Biochemist: The target is an ArsR-type helix-turn-helix domain protein from the Patescibacteria group: MTKIKTSKQLERHFKGVANHRRIEILFLIQKLDGITLDEIAERIRCNIKTTSEHARRLTQAGLVNKRYQGREVAHSLSPYGKKFFSFIRTFSHS

The starting binder is an antibody Fv, numbered sequentially along each chain: VH: EVKLLESGPGLVAPSESLSITCTISGFEVSKNDFSWIRQPPGKGLEWLGVIWHDGDTDFNSLFKSRLSITRDNSKSQVFLEMDSLQTDDTAMYYCAKLLKYMGFIYWGQGTSVTVSS VL: EIVMTQSPKFMSTSIGDRVNITCKATQNVGEVLTWYQQKPGQSPQALIFLADMRDTGVPARFTGSGSGTDFTLTINNVKSEDLADYFCLQDLELPFTFGSGTKLEIK

A model of the two together, with the target as the first chain:
Amino acid sequence: MTKIKTSKQLERHFKGVANHRRIEILFLIQKLDGITLDEIAERIRCNIKTTSEHARRLTQAGLVNKRYQGREVAHSLSPYGKKFFSFIRTFSHS
Amino acid sequence: EVKLLESGPGLVAPSESLSITCTISGFEVSKNDFSWIRQPPGKGLEWLGVIWHDGDTDFNSLFKSRLSITRDNSKSQVFLEMDSLQTDDTAMYYCAKLLKYMGFIYWGQGTSVTVSS
Amino acid sequence: EIVMTQSPKFMSTSIGDRVNITCKATQNVGEVLTWYQQKPGQSPQALIFLADMRDTGVPARFTGSGSGTDFTLTINNVKSEDLADYFCLQDLELPFTFGSGTKLEIK
């Protein structure tokens, strides 16, 4: 059964992506499933510490899953992240 | 802070060989992928080959028999060697860092090579 | 080998115009398509990667679109500093191949 989220629970998901860099990262992960933190940081030209914090916030918001592959961390959209990406795409058209 | 700088001979006689060095700063050569790309005067870009982070290489088949790409990880250098140069090998030669599926993200300034007697 | 064909080869335009540059691949490259700008006397610089994502610092008037075999770089509100050569690149499959190039001139 699908559980209906409260407005406060929904606020958490939206605040987690309310940053232009985190929106960019979400799009990048959608395009390149399994992309590593180093690849994200280099492609968006952002230092590794800041990129790590963005990825952490997306994970805490339930939008991004991490998979450890040795020393590397692969990123993918969670099931909710895929739904949220589709929702954002609806608003990005003008 | 990332910098790639090509250094080459400038002028090469026909049938001679070319050796160009790319000196890299800002990241470890052994953990990254690098390509050589050239541009004849007034013309487009030609991909020559790549050296992968594991040391393996791949080459454009048009140049494969004449090319060698090597590296020295301790000196942070990648090398291009090309044999049997002719006048149509006159070009600007670039080294560039590849981020696979996302293009060449950093380019050197290039070094001009003229093949002439 | 995947051949990348650009059109137009040359374009002369006025400041403020909208310009479309196309890149066509002989095989499906998905979204693995990068656009470069090369100003006179300079190395190429990335504009757009993965078909439609702007590189850091690239003005919003540059947009990319397309997937598969047909791709477009659009320059809205052309400025004098946009005088350059423009190239596409596919790096999905070896050998990596650049488009034939488009020279943009400003009247």
């Amino acid at each position: 059964m699908t559980k209906i989220k409260t407005s406060k629970q929904l606020e958490r998901h939206f605040k987690g992506v309310a940053n232009h860099r985190r929106i960019e990262i979400l799009f990048l992960i959608q395009k390149l499933d399994g992309i590593t933190l180093d690849e994200i940081a280099e492609r968006i030209r952002c230092n590794i510490k800041t990129t790590s914090e963005h990825a952490r916030r997306l994970t805490q918001a339930g939008l991004v899953n991490k998979r450890y592959q040795g020393r590397e961390v692969a990123h993918s959209l969670s099931p909710y992240g895929k739904k949220f990406f589709s929702f954002i795409r609806t608003f990005s058209h003008s | 802070e990332v910098k790639l700088l090509e250094s080459g001979p400038g002028l090469v006689a026909p049938s001679e060989s070319l050796s160009i060095t790319c000196t890299i700063s800002g990241f470890e050569v052994s953990k990254n992928d690098f390509s050589w790309i050239r541009q004849p005067p007034g013309k487009g870009l030609e991909w020559l080959g790549v050296i992968w982070h594991d040391g393996d290489t791949d080459f454009n088949s048009l140049f494969k028999s004449r090319l060698s790409i090597t590296r020295d990880n301790s000196k942070s250098q990648v090398f291009l060697e090309m044999d049997s140069l002719q006048t149509d090998d006159t070009a600007m030669y670039y080294c560039a860092k590849l981020l696979k599926y996302m293009g060449f993200i950093y380019w050197g300034q290039g070094t001009s090579v003229t093949v002439s007697s | 080998e995947i051949v990348m064909t650009q059109s137009p080869k040359f374009m002369s335009t006025s400041i403020g115009d909208r310009v479309n540059i196309t890149c066509k691949a002989t095989q499906n490259v998905g979204e693995v398509l990068t656009w470069y700008q090369q100003k006179p006397g300079q190395s190429p610089q990335a504009l757009i990667f993965l078909a439609d994502m702007r590189d850091t610092g690239v003005p919003a008037r540059f947009t990319g679109s397309g997937s598969g075999t047909d791709f477009t770089l659009t320059i809205n509100n052309v400025k004098s500093e946009d005088l350059a050569d423009y190239f596409c690149l596919q790096d999905l499959e070896l050998p990596f191949t650049f488009g034939s190039g488009t020279k943009l001139e400003i009247k």

Where does it sit?

Structural biologist: On two helices and their adjoining loops. VH CDR-H3 lies over target Glu42, Arg43 and Arg45 and reaches the hydrophobic Leu32 and Ile35. VL CDR-L2 meets target Phe27, Leu28 and Lys31, as well as Arg43 and Arg45. All the structures and effects here come from computation, not experiment.

Biochemist: Does VH Lys97→Arg, in CDR-H3, disrupt association with the target?

Structural biologist: Yes, predicted association is severely disrupted. The lysine packs against target Glu42 and forms a salt bridge with it. Arginine keeps the charge, yet the complex cannot be placed reliably, so no contacts explain the drop.

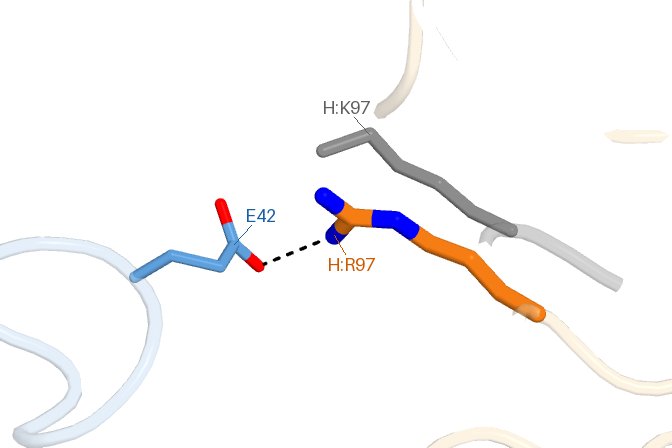
VH Lys97→Arg beside target Glu42, with the old side chain gray, the new one orange and the target's residues blue. Throughout, dashed lines are the polar contacts of just the one model drawn; only those that persist from model to model count as bonds in the text.

Biochemist: Would VH Tyr101→Phe with VL Glu31→Arg, Leu50→Tyr and Asp55→Glu help or hurt?

Structural biologist: Hurt badly, in the prediction, leaving no trustworthy pose. In the baseline, still the starting design, VH Tyr101 and VL Leu50 touch target Leu32, VL Glu31 pairs with target Lys31, and VL Asp55 with Arg43 and Arg45. Reversing a charge opposite a lysine could cause repulsion, but no mutation is isolated.

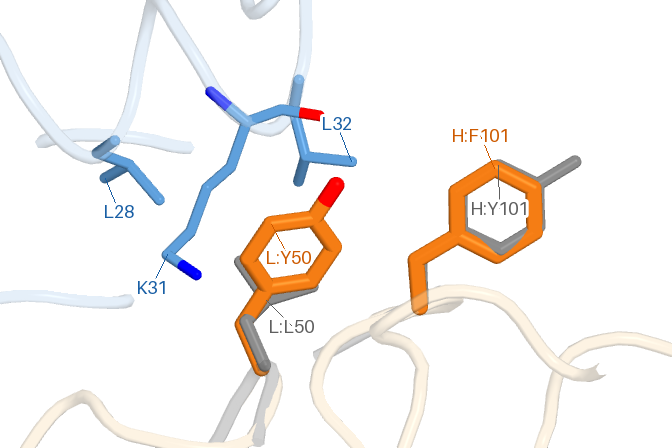
VL Leu50→Tyr and VH Tyr101→Phe, laid onto the earlier pose, with target Leu28, Lys31 and Leu32.

Biochemist: Does VH Lys97→Arg together with VH Tyr101→Lys undermine what the baseline does well?

Structural biologist: No, it is predicted to build on it, and becomes the baseline. VH Arg97 keeps the salt bridge to target Glu42, and VH Lys101 rests on target Leu32 as the tyrosine did, presumably through its aliphatic stem. VH Tyr106 loses its packing on Glu42. Since the arginine alone fares poorly, Lys101 appears to make the difference, though the contacts don't show how.

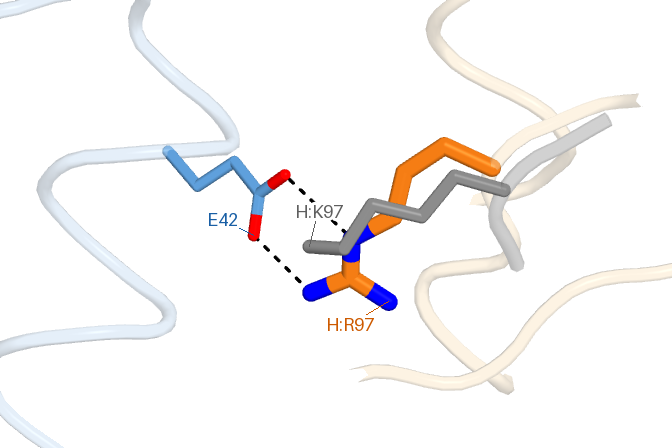
VH Lys97→Arg with target Glu42.

Biochemist: After VL Asp52→Glu, in CDR-L2, does binding go down?

Structural biologist: No, predicted binding stays about level. The longer acid keeps the salt bridge to target Lys31, packs against it and also reaches target Arg89. But VL Leu50 loses its backbone hydrogen bond to Lys31, which may cancel the gain. The aspartate stays.

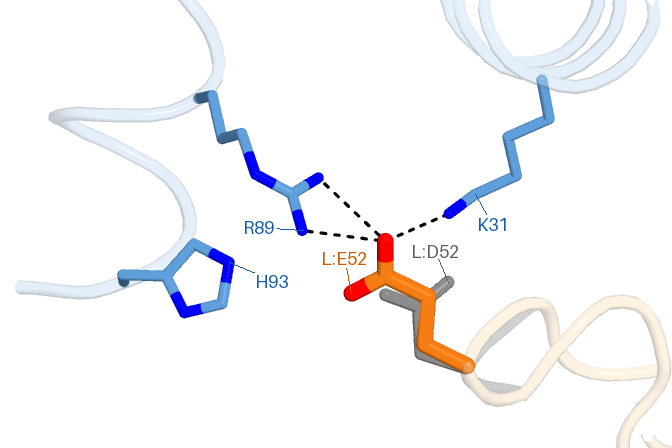
VL Asp52→Glu with target Lys31, Arg89 and His93.

Biochemist: Any binding benefit from VH Tyr106→Gly with VL Phe49→Tyr?

Structural biologist: None, the pair is a predicted liability. The framework ring at VL 49 packs on target Arg43 either way, and glycine gives up only a marginal contact. However, VH Met102 and Ile105 lose backbone hydrogen bonds to target Arg43 and Arg45, and Ile105 comes off Arg43. Either mutation might be unsettling CDR-H3.

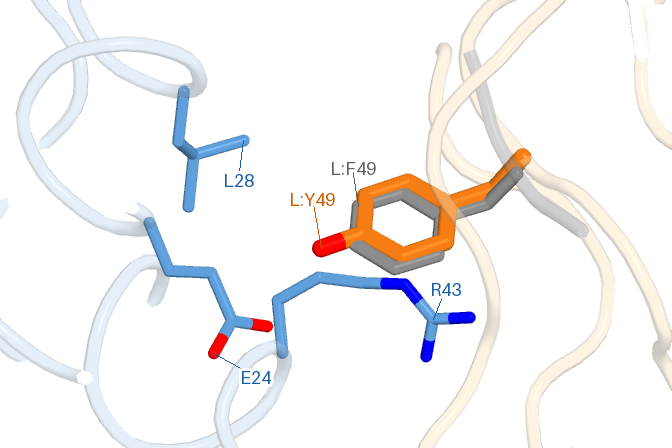
VL Phe49→Tyr with target Glu24, Leu28 and Arg43.

Biochemist: Do VH Ile105→Leu and VL Asp52→Thr leave affinity intact?

Structural biologist: No, predicted affinity drops. The leucine still covers target Glu42 and Arg43 but lacks isoleucine's backbone hydrogen bond to Arg45. The threonine reduces the salt bridge with target Lys31 to a neutral hydrogen bond. Either loss could be responsible.

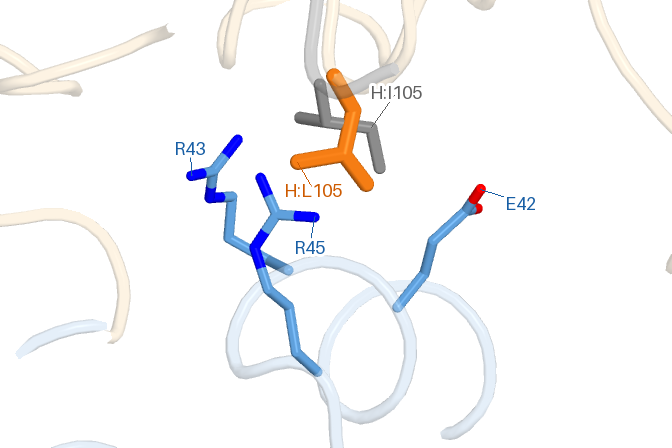
VH Ile105→Leu with target Glu42, Arg43 and Arg45.

Biochemist: Does VH Phe27→Tyr, in CDR-H1, disrupt association?

Structural biologist: No, predicted association is promoted. The phenylalanine only grazes target Glu42, whereas tyrosine packs against it and makes a hydrogen bond. A hydroxyl suits a carboxylate, which likely explains the gain. VH Tyr106 also settles against target Arg45. This is the new baseline.

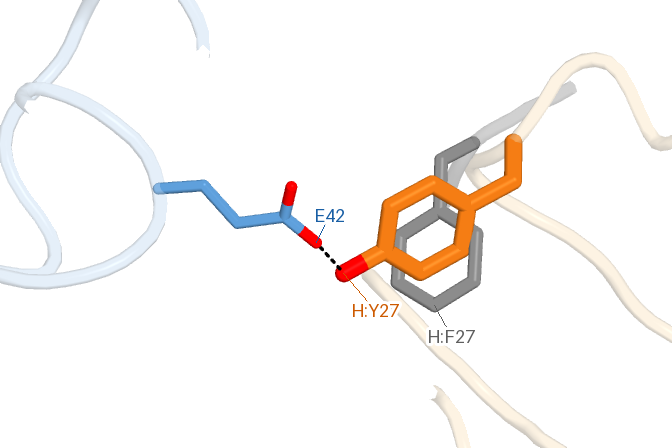
VH Phe27→Tyr with target Glu42.

Biochemist: Would VH Tyr27→Ser and Arg97→Tyr, plus VL Leu50→Ile and Asp55→Asn, help or hurt?

Structural biologist: They are predicted to hurt greatly, and no dependable pose emerges. VH Tyr27 and Arg97 hold target Glu42, VL Leu50 lies on target Lys31 and Leu32, and VL Asp55 pairs with Arg43 and Arg45. Removing charges on both sides of the interface is a plausible cause, though I can't apportion the blame.

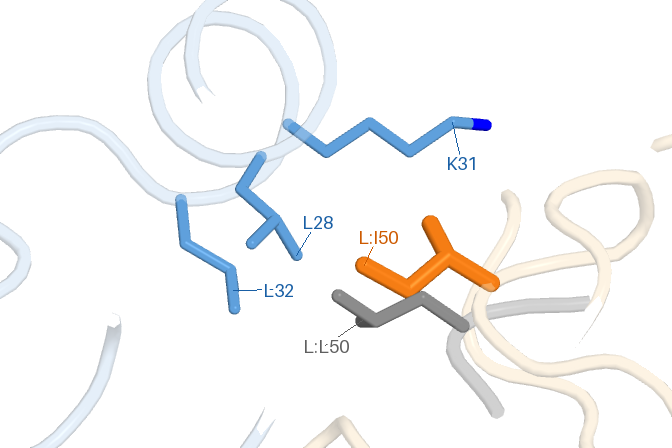
VL Leu50→Ile with target Leu28, Lys31 and Leu32.

Biochemist: Do VH Glu28→Ser, Trp52→Asp, His53→Tyr and Asp56→Lys undermine the baseline?

Structural biologist: No, they improve on it in the prediction, and all four are carried forward. None of these CDR-H1 and CDR-H2 positions touches the target steadily, before or after. Instead, VH Lys31 gains a salt bridge to Glu72 on a target strand, while VH Tyr106 lets go of Arg45. The effect seems indirect, perhaps through loop shape or overall charge, and no single mutation can take the credit.

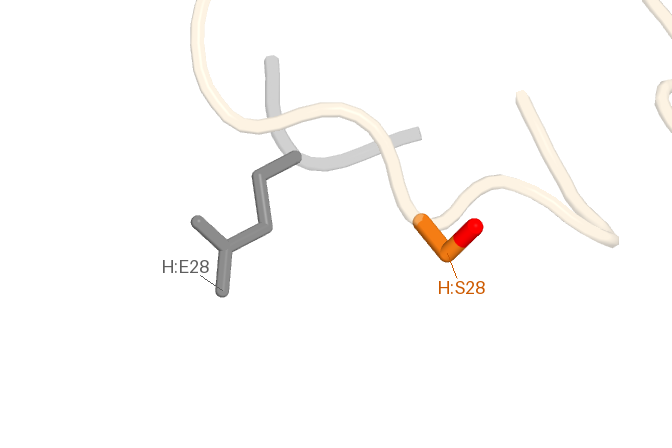
VH Glu28→Ser, with the old binder laid onto the new pose and no target residue near enough to draw.

Biochemist: With VH Ile105→Val and VL Asp55→Leu, does binding go down?

Structural biologist: Yes, predicted binding falls steeply. The smaller valine gives up isoleucine's packing on target Glu42 and Arg43 and its backbone bond to Arg45. Leucine cannot replace aspartate's pairing with those arginines. VH Leu99 also leaves target Glu39, and new contacts from VH Ser30 to Asp38 and VL Thr56 to Arg21 apparently don't compensate.

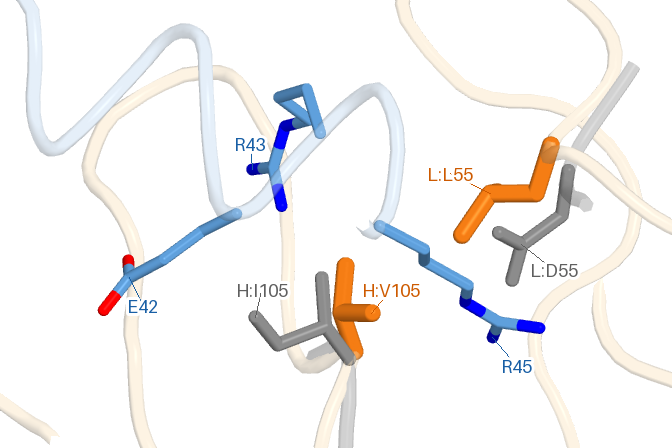
VH Ile105→Val and VL Asp55→Leu with target Glu42, Arg43 and Arg45.

Biochemist: Any benefit from VH Lys31→Met with VL Glu31→Tyr, Asp52→Met and Thr56→Ile?

Structural biologist: None, they are a large predicted liability. The VH methionine loses the salt bridge to target Glu72. VL Tyr31 and Met52 pack on target Lys31, the tyrosine also bonding to its backbone, but neither offers the old negative charge. VL Ile56 still touches target Arg45 but has no hydroxyl for the backbone of Ile44. Together, they suggest that packing is a poor substitute for these polar pairings.

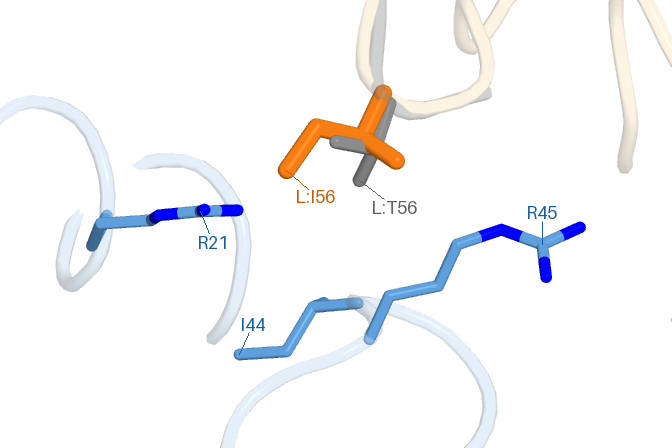
VL Thr56→Ile with target Arg21, Ile44 and Arg45.

Biochemist: Do VH Val29→Asn and Ile105→Trp leave affinity intact?

Structural biologist: No, computed affinity drops sharply. VH 29 is marginal either way. Tryptophan keeps only the packing on target Arg43, losing Glu42 and the backbone bond to Arg45. VH Ser30 gains contacts with target Asp38 and Glu42, but the links from VH Lys31 to Glu72, VH Leu99 to Glu39 and VL Thr56 to Ile44 disappear. The bulky ring may be shifting the Fv, though it isn't tested alone.

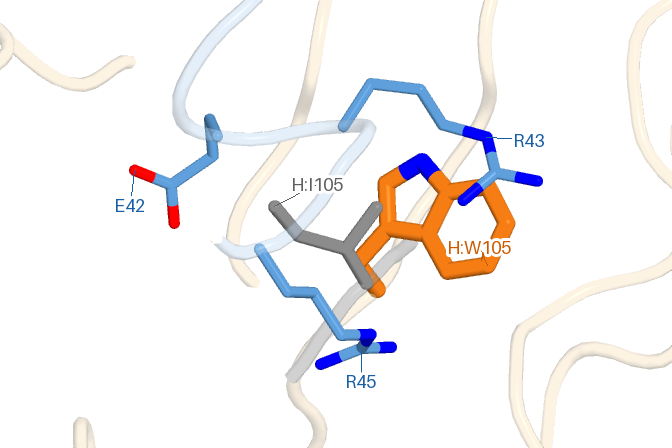
VH Ile105→Trp with target Glu42, Arg43 and Arg45.

Biochemist: Does VL Arg54→Lys disrupt association?

Structural biologist: No, predicted association is essentially unaffected. Although it lies in CDR-L2, neither side chain has a lasting contact with the target, and the charge is conserved. The baseline keeps its arginine.

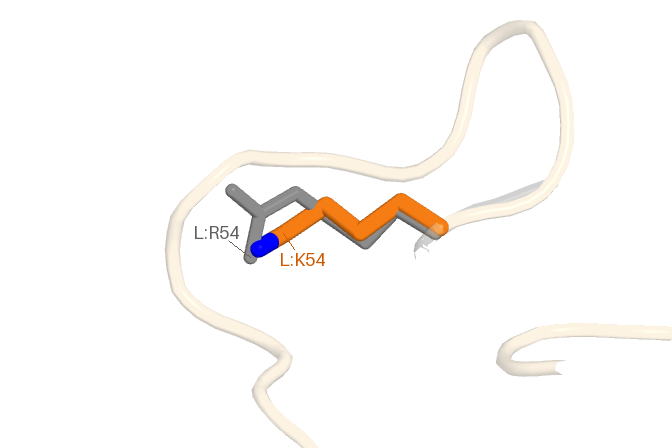
VL Arg54→Lys, with no target residue near enough to draw.

Biochemist: Would VH Ser30→Asn help or hurt?

Structural biologist: Neither, really, in the prediction. Both small polar residues just brush target Asp38 from CDR-H1, so there is probably little to win or lose. The serine stays.

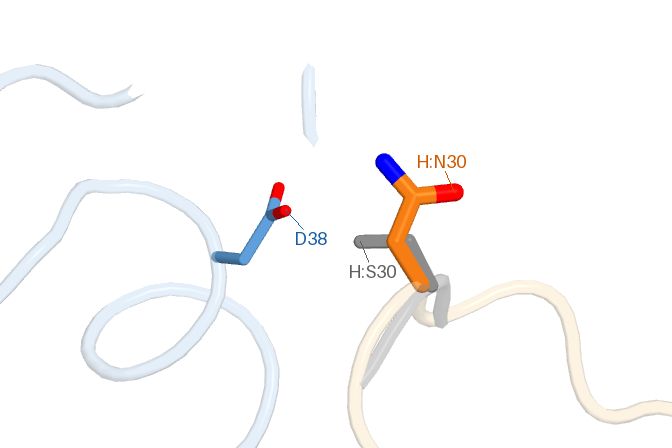
VH Ser30→Asn with target Asp38.

Biochemist: Do VH Met102→Tyr and Ile105→Phe, with VL Phe49→Asn and Asp55→Thr, undermine the baseline?

Structural biologist: Yes, heavily, according to the prediction, which finds no reliable pose. All four original residues contact target Arg43, and VH Met102 also covers Leu32 and Ile35. The new CDR-H3 rings may crowd that area, while VL loses a ring and an acid suited to arginine. Their separate effects are unknown.

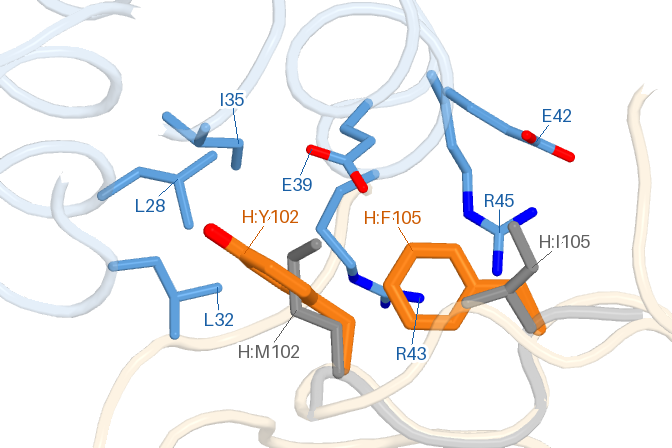
VH Met102→Tyr and Ile105→Phe, laid onto the earlier pose, with target Leu32, Ile35, Glu42, Arg43 and Arg45.

Biochemist: Does binding go down after VH Tyr106→Arg?

Structural biologist: Yes, predicted binding goes down. The tyrosine packs on target Glu42, but the arginine ends up close to target Arg45. Repulsion between like charges probably contributes, and added packing of VH Arg97 on Glu42 doesn't rescue it.

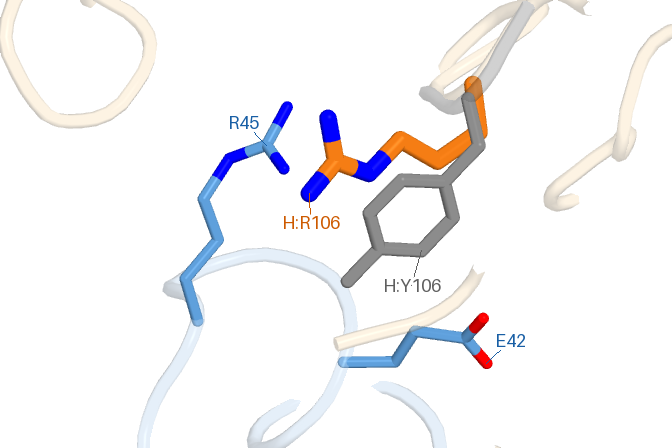
VH Tyr106→Arg with target Glu42 and Arg45.

Biochemist: Any benefit from VL Met53→Asp?

Structural biologist: None, it is a major predicted liability. This CDR-L2 methionine lies across target Phe27, Leu28 and Lys31, while aspartate hardly reaches Lys31 or Arg43. VL Arg54 gains a backbone bond to Arg43, but VH Lys31, Met102 and Ile105 lose their hold on target Glu72, Ile35 and Arg43, respectively. Despite the positive charges nearby, this spot seems to need hydrophobic coverage.

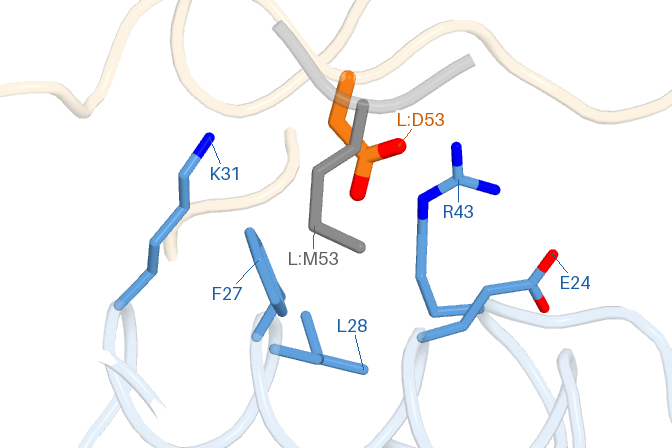
VL Met53→Asp with target Glu24, Phe27, Leu28, Lys31 and Arg43.

Biochemist: Do VH Arg97→Asn and VL Glu31→Leu leave affinity intact?

Structural biologist: No, predicted affinity is far lower. Asparagine turns the salt bridge with target Glu42 into a hydrogen bond, and leucine scarcely touches target Lys31, which the glutamate paired with. VH Lys31 also loses Glu72, although VH Met102 gains a backbone bond to Arg43. The lost charge pairs are the likely cause.

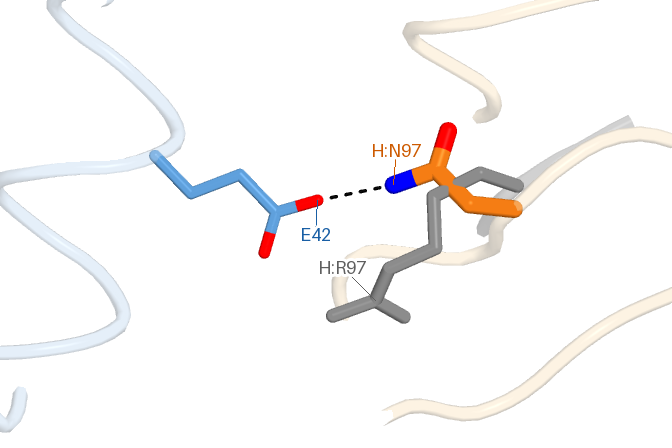
VH Arg97→Asn with target Glu42.

Biochemist: Which design is best overall?

Structural biologist: The one with VH Phe27→Tyr, Glu28→Ser, Trp52→Asp, His53→Tyr, Asp56→Lys, Lys97→Arg and Tyr101→Lys, and VL unchanged. It is predicted to bind far better than the start, with a confidently modelled interface: VH: EVKLLESGPGLVAPSESLSITCTISGYSVSKNDFSWIRQPPGKGLEWLGVIDYDGKTDFNSLFKSRLSITRDNSKSQVFLEMDSLQTDDTAMYYCARLLKKMGFIYWGQGTSVTVSS VL: EIVMTQSPKFMSTSIGDRVNITCKATQNVGEVLTWYQQKPGQSPQALIFLADMRDTGVPARFTGSGSGTDFTLTINNVKSEDLADYFCLQDLELPFTFGSGTKLEIK

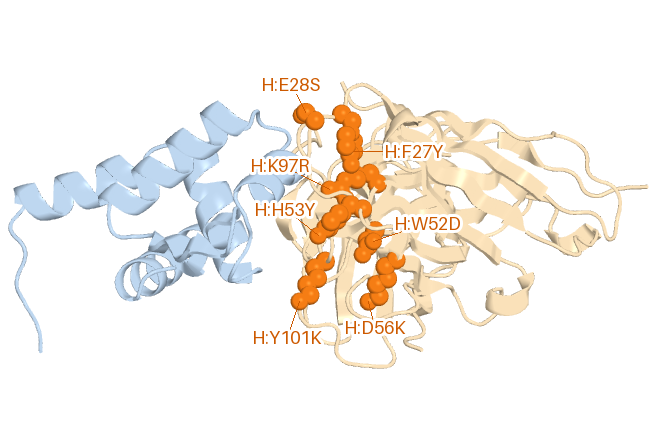
The whole final complex, with the target pale blue, the binder pale orange and the side chains that differ from the start as orange spheres.

Biochemist: So what does this target want from a binder?

Structural biologist: The predictions favor matched charges around hydrophobic packing. Target Glu42 and Glu72 take positive partners, VH Arg97 and Lys31, with Arg97 favored only alongside VH Lys101. Target Lys31 takes acids at VL 31 and 52, and target Arg43 and Arg45 take VL Asp55. Tyrosine at VH 27 is favored too, although its bond to Glu42 is not a steady contact in the final model.

For packing, they favor VL Met53 on target Phe27 and Leu28, and keep VL Leu50 and VH Met102 on Leu32, with VH Leu99, VH Ile105 and VL Phe49 around Arg43. VL Thr56 supplies a hydroxyl to the backbone of target Ile44.

The clearest things to avoid are an acid at VL 53 and arginine at VH 106. Designs that neutralize the paired charges or replace VH Ile105 also fare worse, though that evidence comes from combined mutations.